Engineer: The target is a TIGR02450 family Trp-rich protein from Bradymonadaceae, possibly a single domain of it: MSIQAPHNPKKLMGTQWTAVNVENRRRHWEVIELHLTTDEVLLRAVIDGHTLRVEWRALRNREDWEPGWKK

The starting antibody Fv, numbered sequentially along each chain, is: VH: EVQLVESGGGLVQPGGSLRLSCAASGFNFSRYLMHWVRQAPGKGLEWVASIIAIVDEIYYADSVKGRFTISADTSKNTAYLQMNSLRAEDTAVYYCARSPDPRGGSGRLAMDYWGQGTLVTVSS VL: DIQMTQSPSSLSASVGDRVTITCRASQDIGNYLAWYQQKPGKAPKLLIYSATSLQSGVPSRFSGSRSGTDFTLTISSLQPEDFATYYCQQSSDPSDQFTFGQGTKVEIK

The predicted pose of the binder on its target:
Amino acid sequence: MSIQAPHNPKKLMGTQWTAVNVENRRRHWEVIELHLTTDEVLLRAVIDGHTLRVEWRALRNREDWEPGWKK
Amino acid sequence: EVQLVESGGGLVQPGGSLRLSCAASGFNFSRYLMHWVRQAPGKGLEWVASIIAIVDEIYYADSVKGRFTISADTSKNTAYLQMNSLRAEDTAVYYCARSPDPRGGSGRLAMDYWGQGTLVTVSS
Amino acid sequence: DIQMTQSPSSLSASVGDRVTITCRASQDIGNYLAWYQQKPGKAPKLLIYSATSLQSGVPSRFSGSRSGTDFTLTISSLQPEDFATYYCQQSSDPSDQFTFGQGTKVEIK
């Protein structure tokens, strides 16, 4: 069953993501802030709380991100 | 009050198996990085394995990969270490520890709470 | 793998002395370094996290510092209760390992 990323960036708050290419043990992430004046979101890694600011449409790129917390 | 209580240690022959438990109380451990750290008699600390239960992220030291399995039961707020193919060099006190809540935004991976330890002796 | 080289392996000091323990990482680990105190028969106790930050409830005579890959734990005025073994610990990626230093035993004269 496939899961689609939201098309409305206002619905991204609290969403869960898995990095396809894991770096620094940061596999699982969640959106903790919306910065829509710059078209960005703030992701927080589950393992260590490290934050990453990304343009929100980048979350739809399945080469980089998978929706949900996957194994 | 945060507490971690290890149990399940004992005497076992080489090649044997043993399961350790770490019961957590005073916090819901599912989002915390939980660790097993061991200390052979008269020796230093050695990290063994870690888990974040909510996402089932698991890490092992090279010395135990393929022999030990870390797991968690979030309904019991308890982590486990299944130890198989035990060797004499696995003899140690095994500590359970946790890192601070990562949602505090600090990026801290230090181990802020530790249990009392449980002794595992692997001997003929 | 990242190696943590801790020195000295042991030392003796008097109450009131300034004590310095060092830990060197084999590669850059940023600020991902902690210091622990362990007394005989007890679990380790966290003193310093993120290289320089004092854990809540730890006396202010303990401090940590960093210069590149060299890390230092300092006890400004040694107290009788500071008799213990001290460990550094790193958790920096890409090691995949939460490596500890070998420990420094501090003996009170």

Analyst: The structures and binding effects here may be plausible, but all are computed, not measured.

Engineer: How does the mutant with heavy-chain Pro102Arg and light-chain Asp93Gln affect recognition of the target?

Analyst: Predicted recognition suffers badly, so the starting design remains the baseline. There, Pro102 in CDR-H3 rests against target Asp48, and Asp93 in CDR-L3 against target Asn24. The mutant cannot be placed reliably, so its contacts are unknown. Proline restricts the backbone, and removing it may loosen the loop.

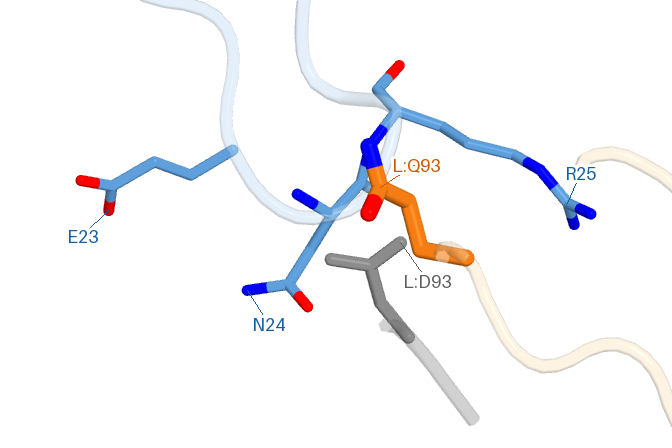
Light-chain Asp93Gln near target Glu23, Asn24 and Arg25, with the old side chain gray, the new one orange and target residues blue. The close-ups each come from a single predicted structure, whose polar contacts are dashed; only those that persist from model to model count as bonds in the text.

Engineer: Is heavy-chain Pro102Leu, again with light-chain Asp93Gln, harmful or helpful to the complex?

Analyst: Very harmful, the prediction says, and again the binding geometry is uncertain. Uncharged leucine does no evident good in place of arginine beside target Asp48. Both mutants lose the proline and gain Gln93, so either change could be responsible.

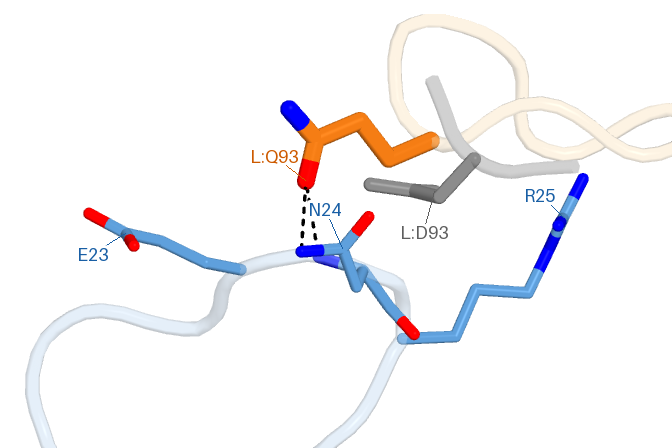
Light-chain Asp93Gln with target Glu23, Asn24 and Arg25.

Engineer: Compared with the baseline, do heavy-chain Arg108Trp and light-chain Phe98Gln improve binding?

Analyst: No, predicted binding declines. Arg108 in CDR-H3 has no lasting contact, whereas tryptophan reaches target Asp48. In CDR-L3, Phe98 lies against target Arg25, and glutamine lets go. Light-chain Ser95 gains a hydrogen bond and packing with that arginine, but heavy-chain Tyr59 stops packing against it. Aromatic rings suit arginine's flat, charged end, so losing both may outweigh the gains.

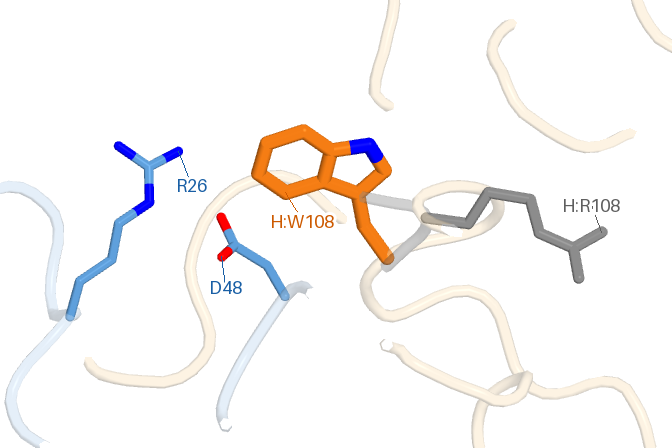
Heavy-chain Arg108Trp with target Arg26 and Asp48.

Engineer: What do heavy-chain Arg108Gly and light-chain Asp93Gly do to recognition?

Analyst: Predicted recognition improves, and this mutant becomes the baseline. Position 108 has no stable contact either way. Gly93 only grazes target Asn24 and Arg25, giving up the aspartate's packing, but the backbone of light-chain Ser92 now hydrogen-bonds to Arg25. Glycine's flexibility may let CDR-L3 settle around the arginine, though the two substitutions are not separated.

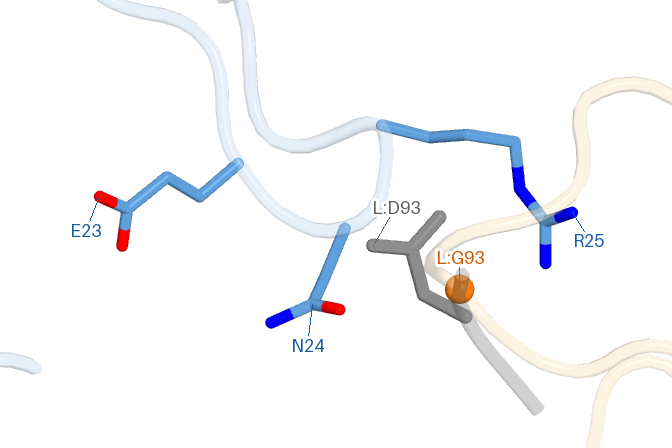
Light-chain Asp93Gly beside target Glu23, Asn24 and Arg25.

Engineer: Do heavy-chain Glu57Asp and Pro102Leu harm or help the complex?

Analyst: They are predicted to harm it greatly. Glu57 in CDR-H2 both hydrogen-bonds to and lies against His28, on a target strand; the shorter aspartate keeps only the bond. Leu102 merely brushes target Asp48 and Gly49, where proline sits snugly against Asp48. Heavy-chain Leu33 gains contact with target Ile47, but that apparently cannot offset a looser fit in two places.

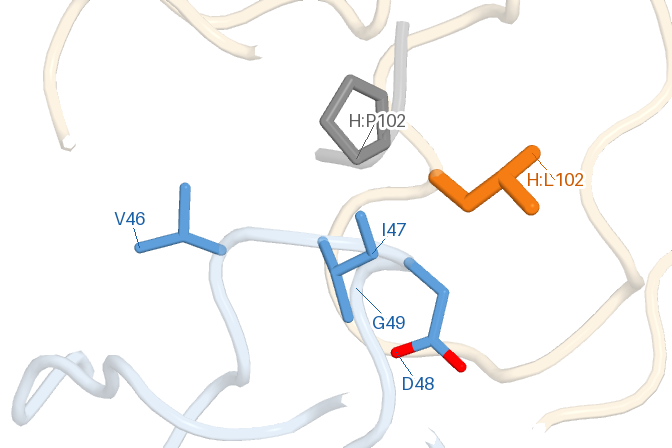
Heavy-chain Pro102Leu with target Val46, Ile47, Asp48 and Gly49.

Engineer: Does the version with heavy-chain Ser106Gln and Gly107Thr bind better than the baseline?

Analyst: Yes, predicted binding improves, and both substitutions join the baseline. In CDR-H3, Ser106 makes no persistent contact, while the longer glutamine reaches target His50, lying against it and forming a hydrogen bond. Gly107 has only a glancing contact with target Asp48 by this stage; Thr107 restores the backbone-to-backbone hydrogen bond seen in the starting design. Threonine is less flexible and may hold the backbone in register.

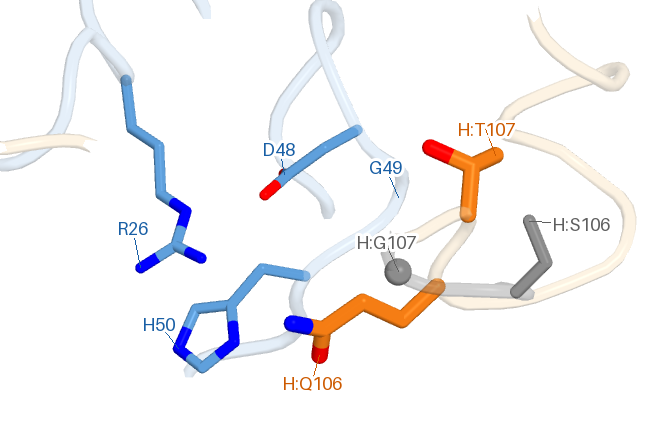
Heavy-chain Ser106Gln and Gly107Thr with target Arg26, Asp48, Gly49 and His50.

Engineer: How does recognition respond to heavy-chain Ile52Val and Gly108Arg?

Analyst: It improves in the prediction, making this the new baseline. Valine, one carbon smaller, keeps the hydrophobic contact with target Ile47, and the restored Arg108 still has no regular partner. Heavy-chain Glu57 gains a hydrogen bond to the backbone of target His28, while heavy-chain Leu109 loses contact with Ile47. The smaller residue may let CDR-H2 sit closer, but the contacts do not settle the cause.

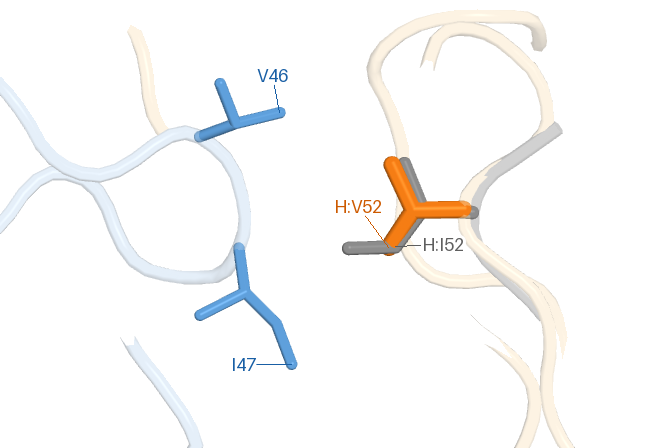
Heavy-chain Ile52Val next to target Val46 and Ile47.

Engineer: Are heavy-chain Ile54Phe and Thr107Ala harmful or helpful?

Analyst: Severely harmful, by prediction. In the baseline, Ile54 in CDR-H2 leans on target Trp69, and Thr107 makes the backbone bond to target Asp48. The mutant has no dependable arrangement on the target. Phenylalanine might be too bulky there, or alanine might support the loop less well.

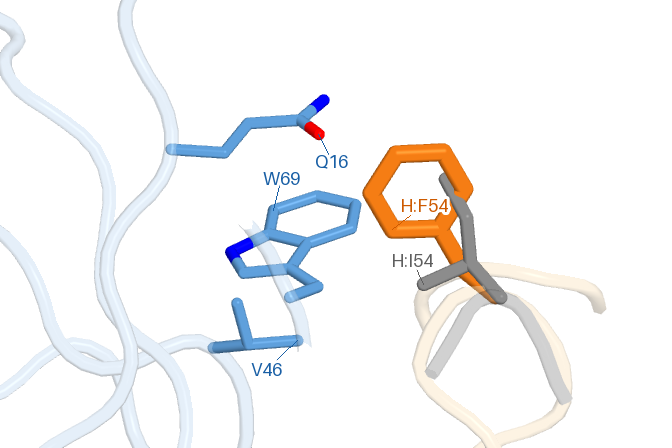
Heavy-chain Ile54Phe, overlaid on the baseline's pose, with target Gln16, Val46 and Trp69.

Engineer: Is binding better than the baseline's with heavy-chain Thr107Ile and light-chain Ser92Pro?

Analyst: No, predicted binding falls sharply. Ile107 keeps the backbone bond to target Asp48 and adds packing. Pro92, however, loses serine's backbone bond to target Arg25. Light-chain Ser91 loses its own bond to Arg25, as does light-chain Tyr32 to target Arg26. The losses cluster in the light chain, suggesting that proline's rigid ring distorts CDR-L3.

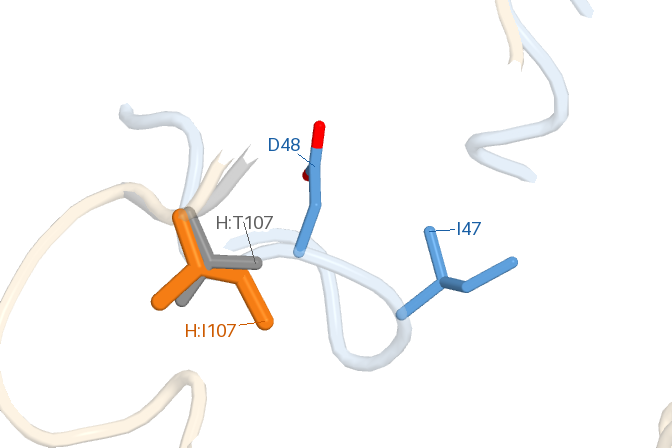
Heavy-chain Thr107Ile with target Ile47 and Asp48.

Engineer: What is the effect on recognition of heavy-chain Val52Pro and Leu109Glu?

Analyst: Predicted recognition is far poorer, with no trustworthy structure for the complex. In the baseline, Val52 touches target Ile47 and Leu109 touches target Asp48. Glutamate would put a negative charge near that aspartate, and proline could disturb the CDR-H2 backbone. Either is a plausible cause.

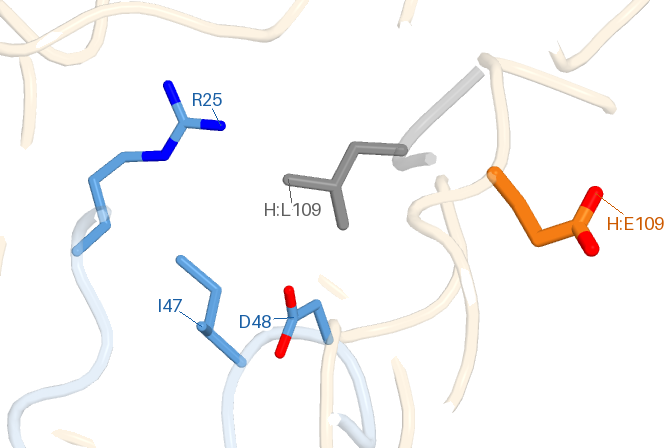
Heavy-chain Leu109Glu, overlaid on the baseline's pose, with target Arg25, Ile47 and Asp48.

Engineer: Do light-chain Ser91Pro and Asp96Trp help or harm the complex?

Analyst: They are expected to do serious harm. Trp96 lies against target Arg25, which aspartate only skims, but Pro91 loses serine's backbone bond to it. Light-chain Ser92 and Phe98 lose their hold on Arg25 too, and heavy-chain Glu57 loses its bond to the target His28 backbone. One new aromatic contact seems a poor exchange for a loop shaped around the arginine.

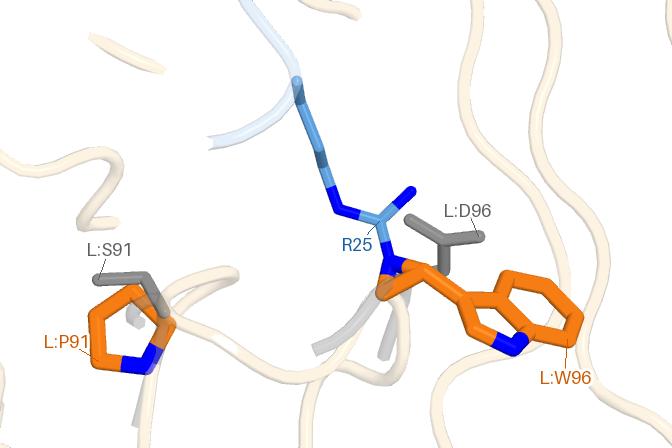
Light-chain Asp96Trp and Ser91Pro around target Arg25.

Engineer: Against the baseline, do heavy-chain Gln106Ser and Thr107Gly improve binding?

Analyst: No, this reversal lowers predicted binding. Gln106 lies against target Gly49 and His50 and hydrogen-bonds to the histidine, while serine hardly reaches them. Gly107 loses the backbone bond to target Asp48. Heavy-chain Leu33 also leaves target Ile47, and heavy-chain Glu57 loses its bond to the target His28 backbone. This supports the glutamine and threonine as a pair, without dividing the credit.

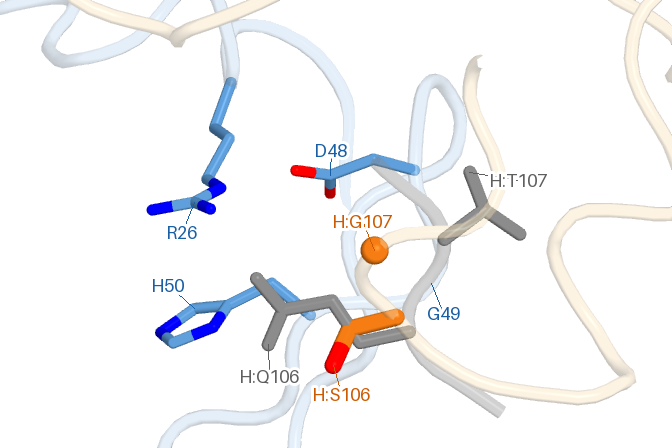
Heavy-chain Gln106Ser and Thr107Gly with target Arg26, Asp48, Gly49 and His50.

Engineer: How is recognition affected by heavy-chain Leu33Val and Gln106Glu?

Analyst: Predicted recognition looks essentially the same, so the baseline stays. Val33 in CDR-H1 still touches target Ile47. Glu106 keeps glutamine's contacts with target Gly49 and His50 and adds a salt bridge to target Arg26, but sits near the negative charge of target Asp48. Heavy-chain Glu57 loses its bond to the target His28 backbone. The gains and costs may cancel.

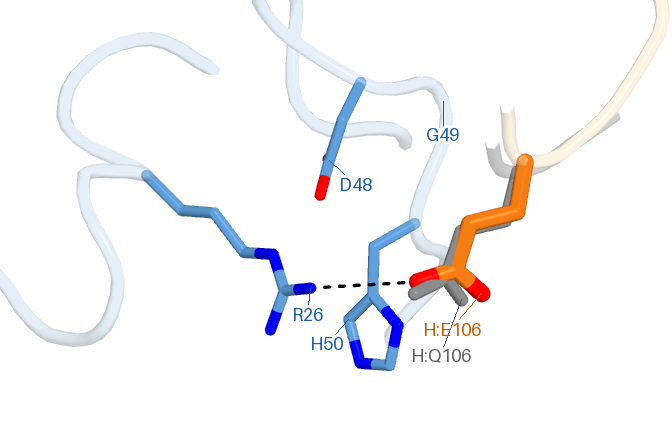
Heavy-chain Gln106Glu among target Arg26, Asp48, Gly49 and His50.

Engineer: Is the combination of heavy-chain Arg103Lys and light-chain Gly93Asp harmful or helpful?

Analyst: It is predicted to be very harmful. Lys103, like arginine, rests against target Arg44. Unlike glycine, Asp93 packs against target Asn24 and hydrogen-bonds to the backbone of Asn24 and Arg25. Light-chain Gln97 gains a backbone bond to Arg25 while light-chain Ser95 loses one. Heavy-chain Glu57 loses its bond to the target His28 backbone, and heavy-chain Gln106 leaves target Gly49. The result fits a preference for Gly93, but these mixed changes do not explain so large a drop.

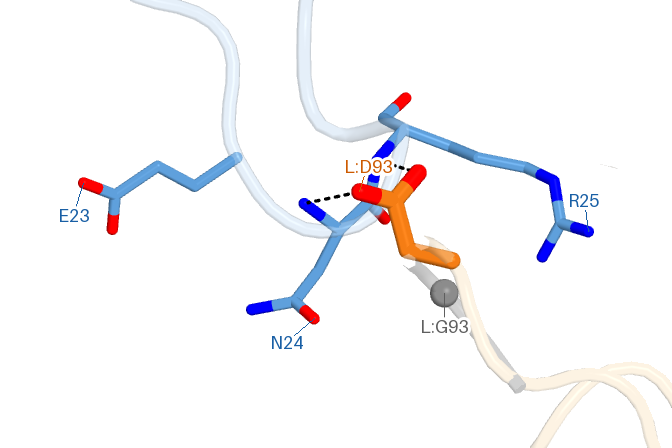
Light-chain Gly93Asp with target Glu23, Asn24 and Arg25.

Engineer: Do heavy-chain Glu57His and light-chain Asp96Pro give better binding than the baseline?

Analyst: No, predicted binding is far weaker, and the mutant's placement is unresolved. Baseline Glu57 lies against target His28 and hydrogen-bonds to both its side chain and backbone, which a shorter, ring-shaped histidine may not reproduce. Asp96 scarcely meets target Arg25, but proline there could reshape the surrounding loop.

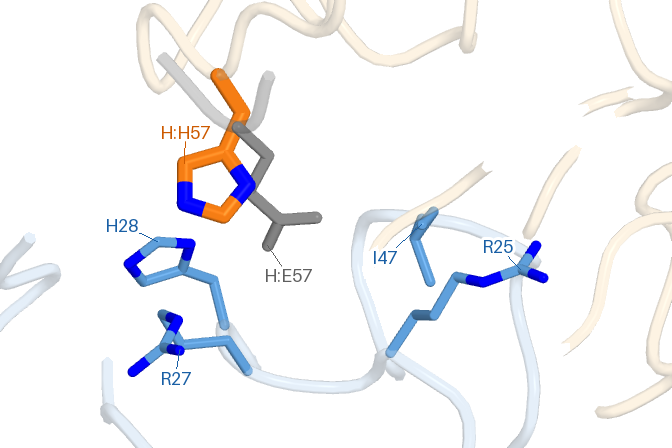
Heavy-chain Glu57His with target Arg25, Arg27, His28 and Ile47.

Engineer: What happens to recognition with heavy-chain Pro102Glu and light-chain Ser95Thr?

Analyst: Predicted recognition suffers greatly, and no reliable complex emerges. In the baseline, Pro102 meets target Asp48, and the Ser95 backbone bonds to target Arg25. Threonine's branch might disturb that bond, and glutamate might repel Asp48. Yet mutants with positive or uncharged residues at 102 fare badly too, so losing proline's shape is the more general explanation.

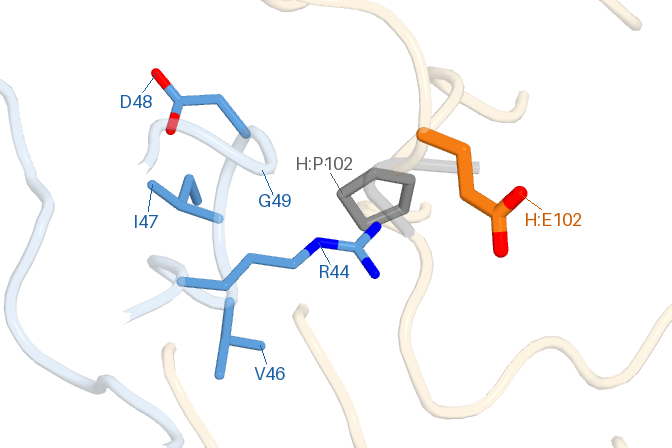
Heavy-chain Pro102Glu with target Arg44, Val46, Ile47, Asp48 and Gly49.

Engineer: Which design is best overall?

Analyst: The standing baseline, with heavy-chain Ile52Val, Ser106Gln and Gly107Thr and light-chain Asp93Gly. It is predicted to bind far better than the start, with a confidently modelled interface. Its sequence is: VH: EVQLVESGGGLVQPGGSLRLSCAASGFNFSRYLMHWVRQAPGKGLEWVASIVAIVDEIYYADSVKGRFTISADTSKNTAYLQMNSLRAEDTAVYYCARSPDPRGGQTRLAMDYWGQGTLVTVSS VL: DIQMTQSPSSLSASVGDRVTITCRASQDIGNYLAWYQQKPGKAPKLLIYSATSLQSGVPSRFSGSRSGTDFTLTISSLQPEDFATYYCQQSSGPSDQFTFGQGTKVEIK

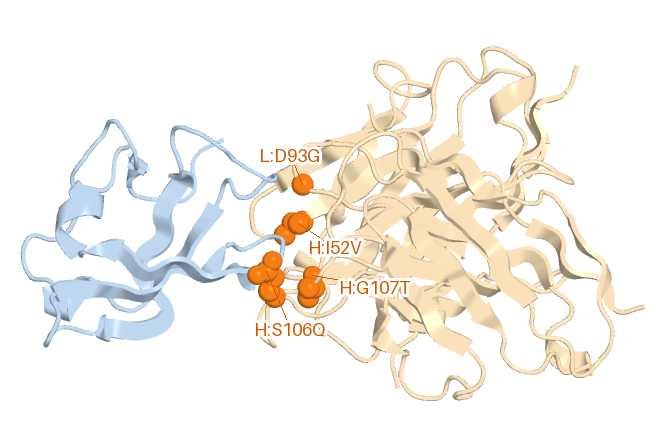
The whole final complex, with the target pale blue, the binder pale orange and side chains that differ from the start as orange spheres.

Engineer: What does this target want from a binder?

Analyst: The predictions favor a CDR-L3 that cradles target Arg25 with backbone bonds from light-chain Ser91, Ser92 and Ser95, helped by a flexible Gly93. Aromatic light-chain Phe98 and heavy-chain Tyr59 lie against that arginine, and light-chain Tyr32 bonds to target Arg26.

They also favor modest hydrophobic side chains at heavy-chain 33, 52, 54 and 55 over target Val46, Ile47 and Trp69, and heavy-chain Glu57 reaching target His28. Heavy-chain Arg31 and Asp56 form salt bridges with target Glu30 and Lys71, though neither is varied here. In CDR-H3, Pro102 and Leu109 against target Asp48, the Thr107 backbone bond to it, and Arg103 against target Arg44 complete the fit, along with a long polar residue at 106 for target His50.

Since every mutant pairs two substitutions, the cautions are inferences: avoid replacing heavy-chain Pro102 or Glu57, adding prolines to CDR-L3 or CDR-H2, placing uncompensated negative charge by target Asp48, or trading the network around target Arg25 for one bulky contact.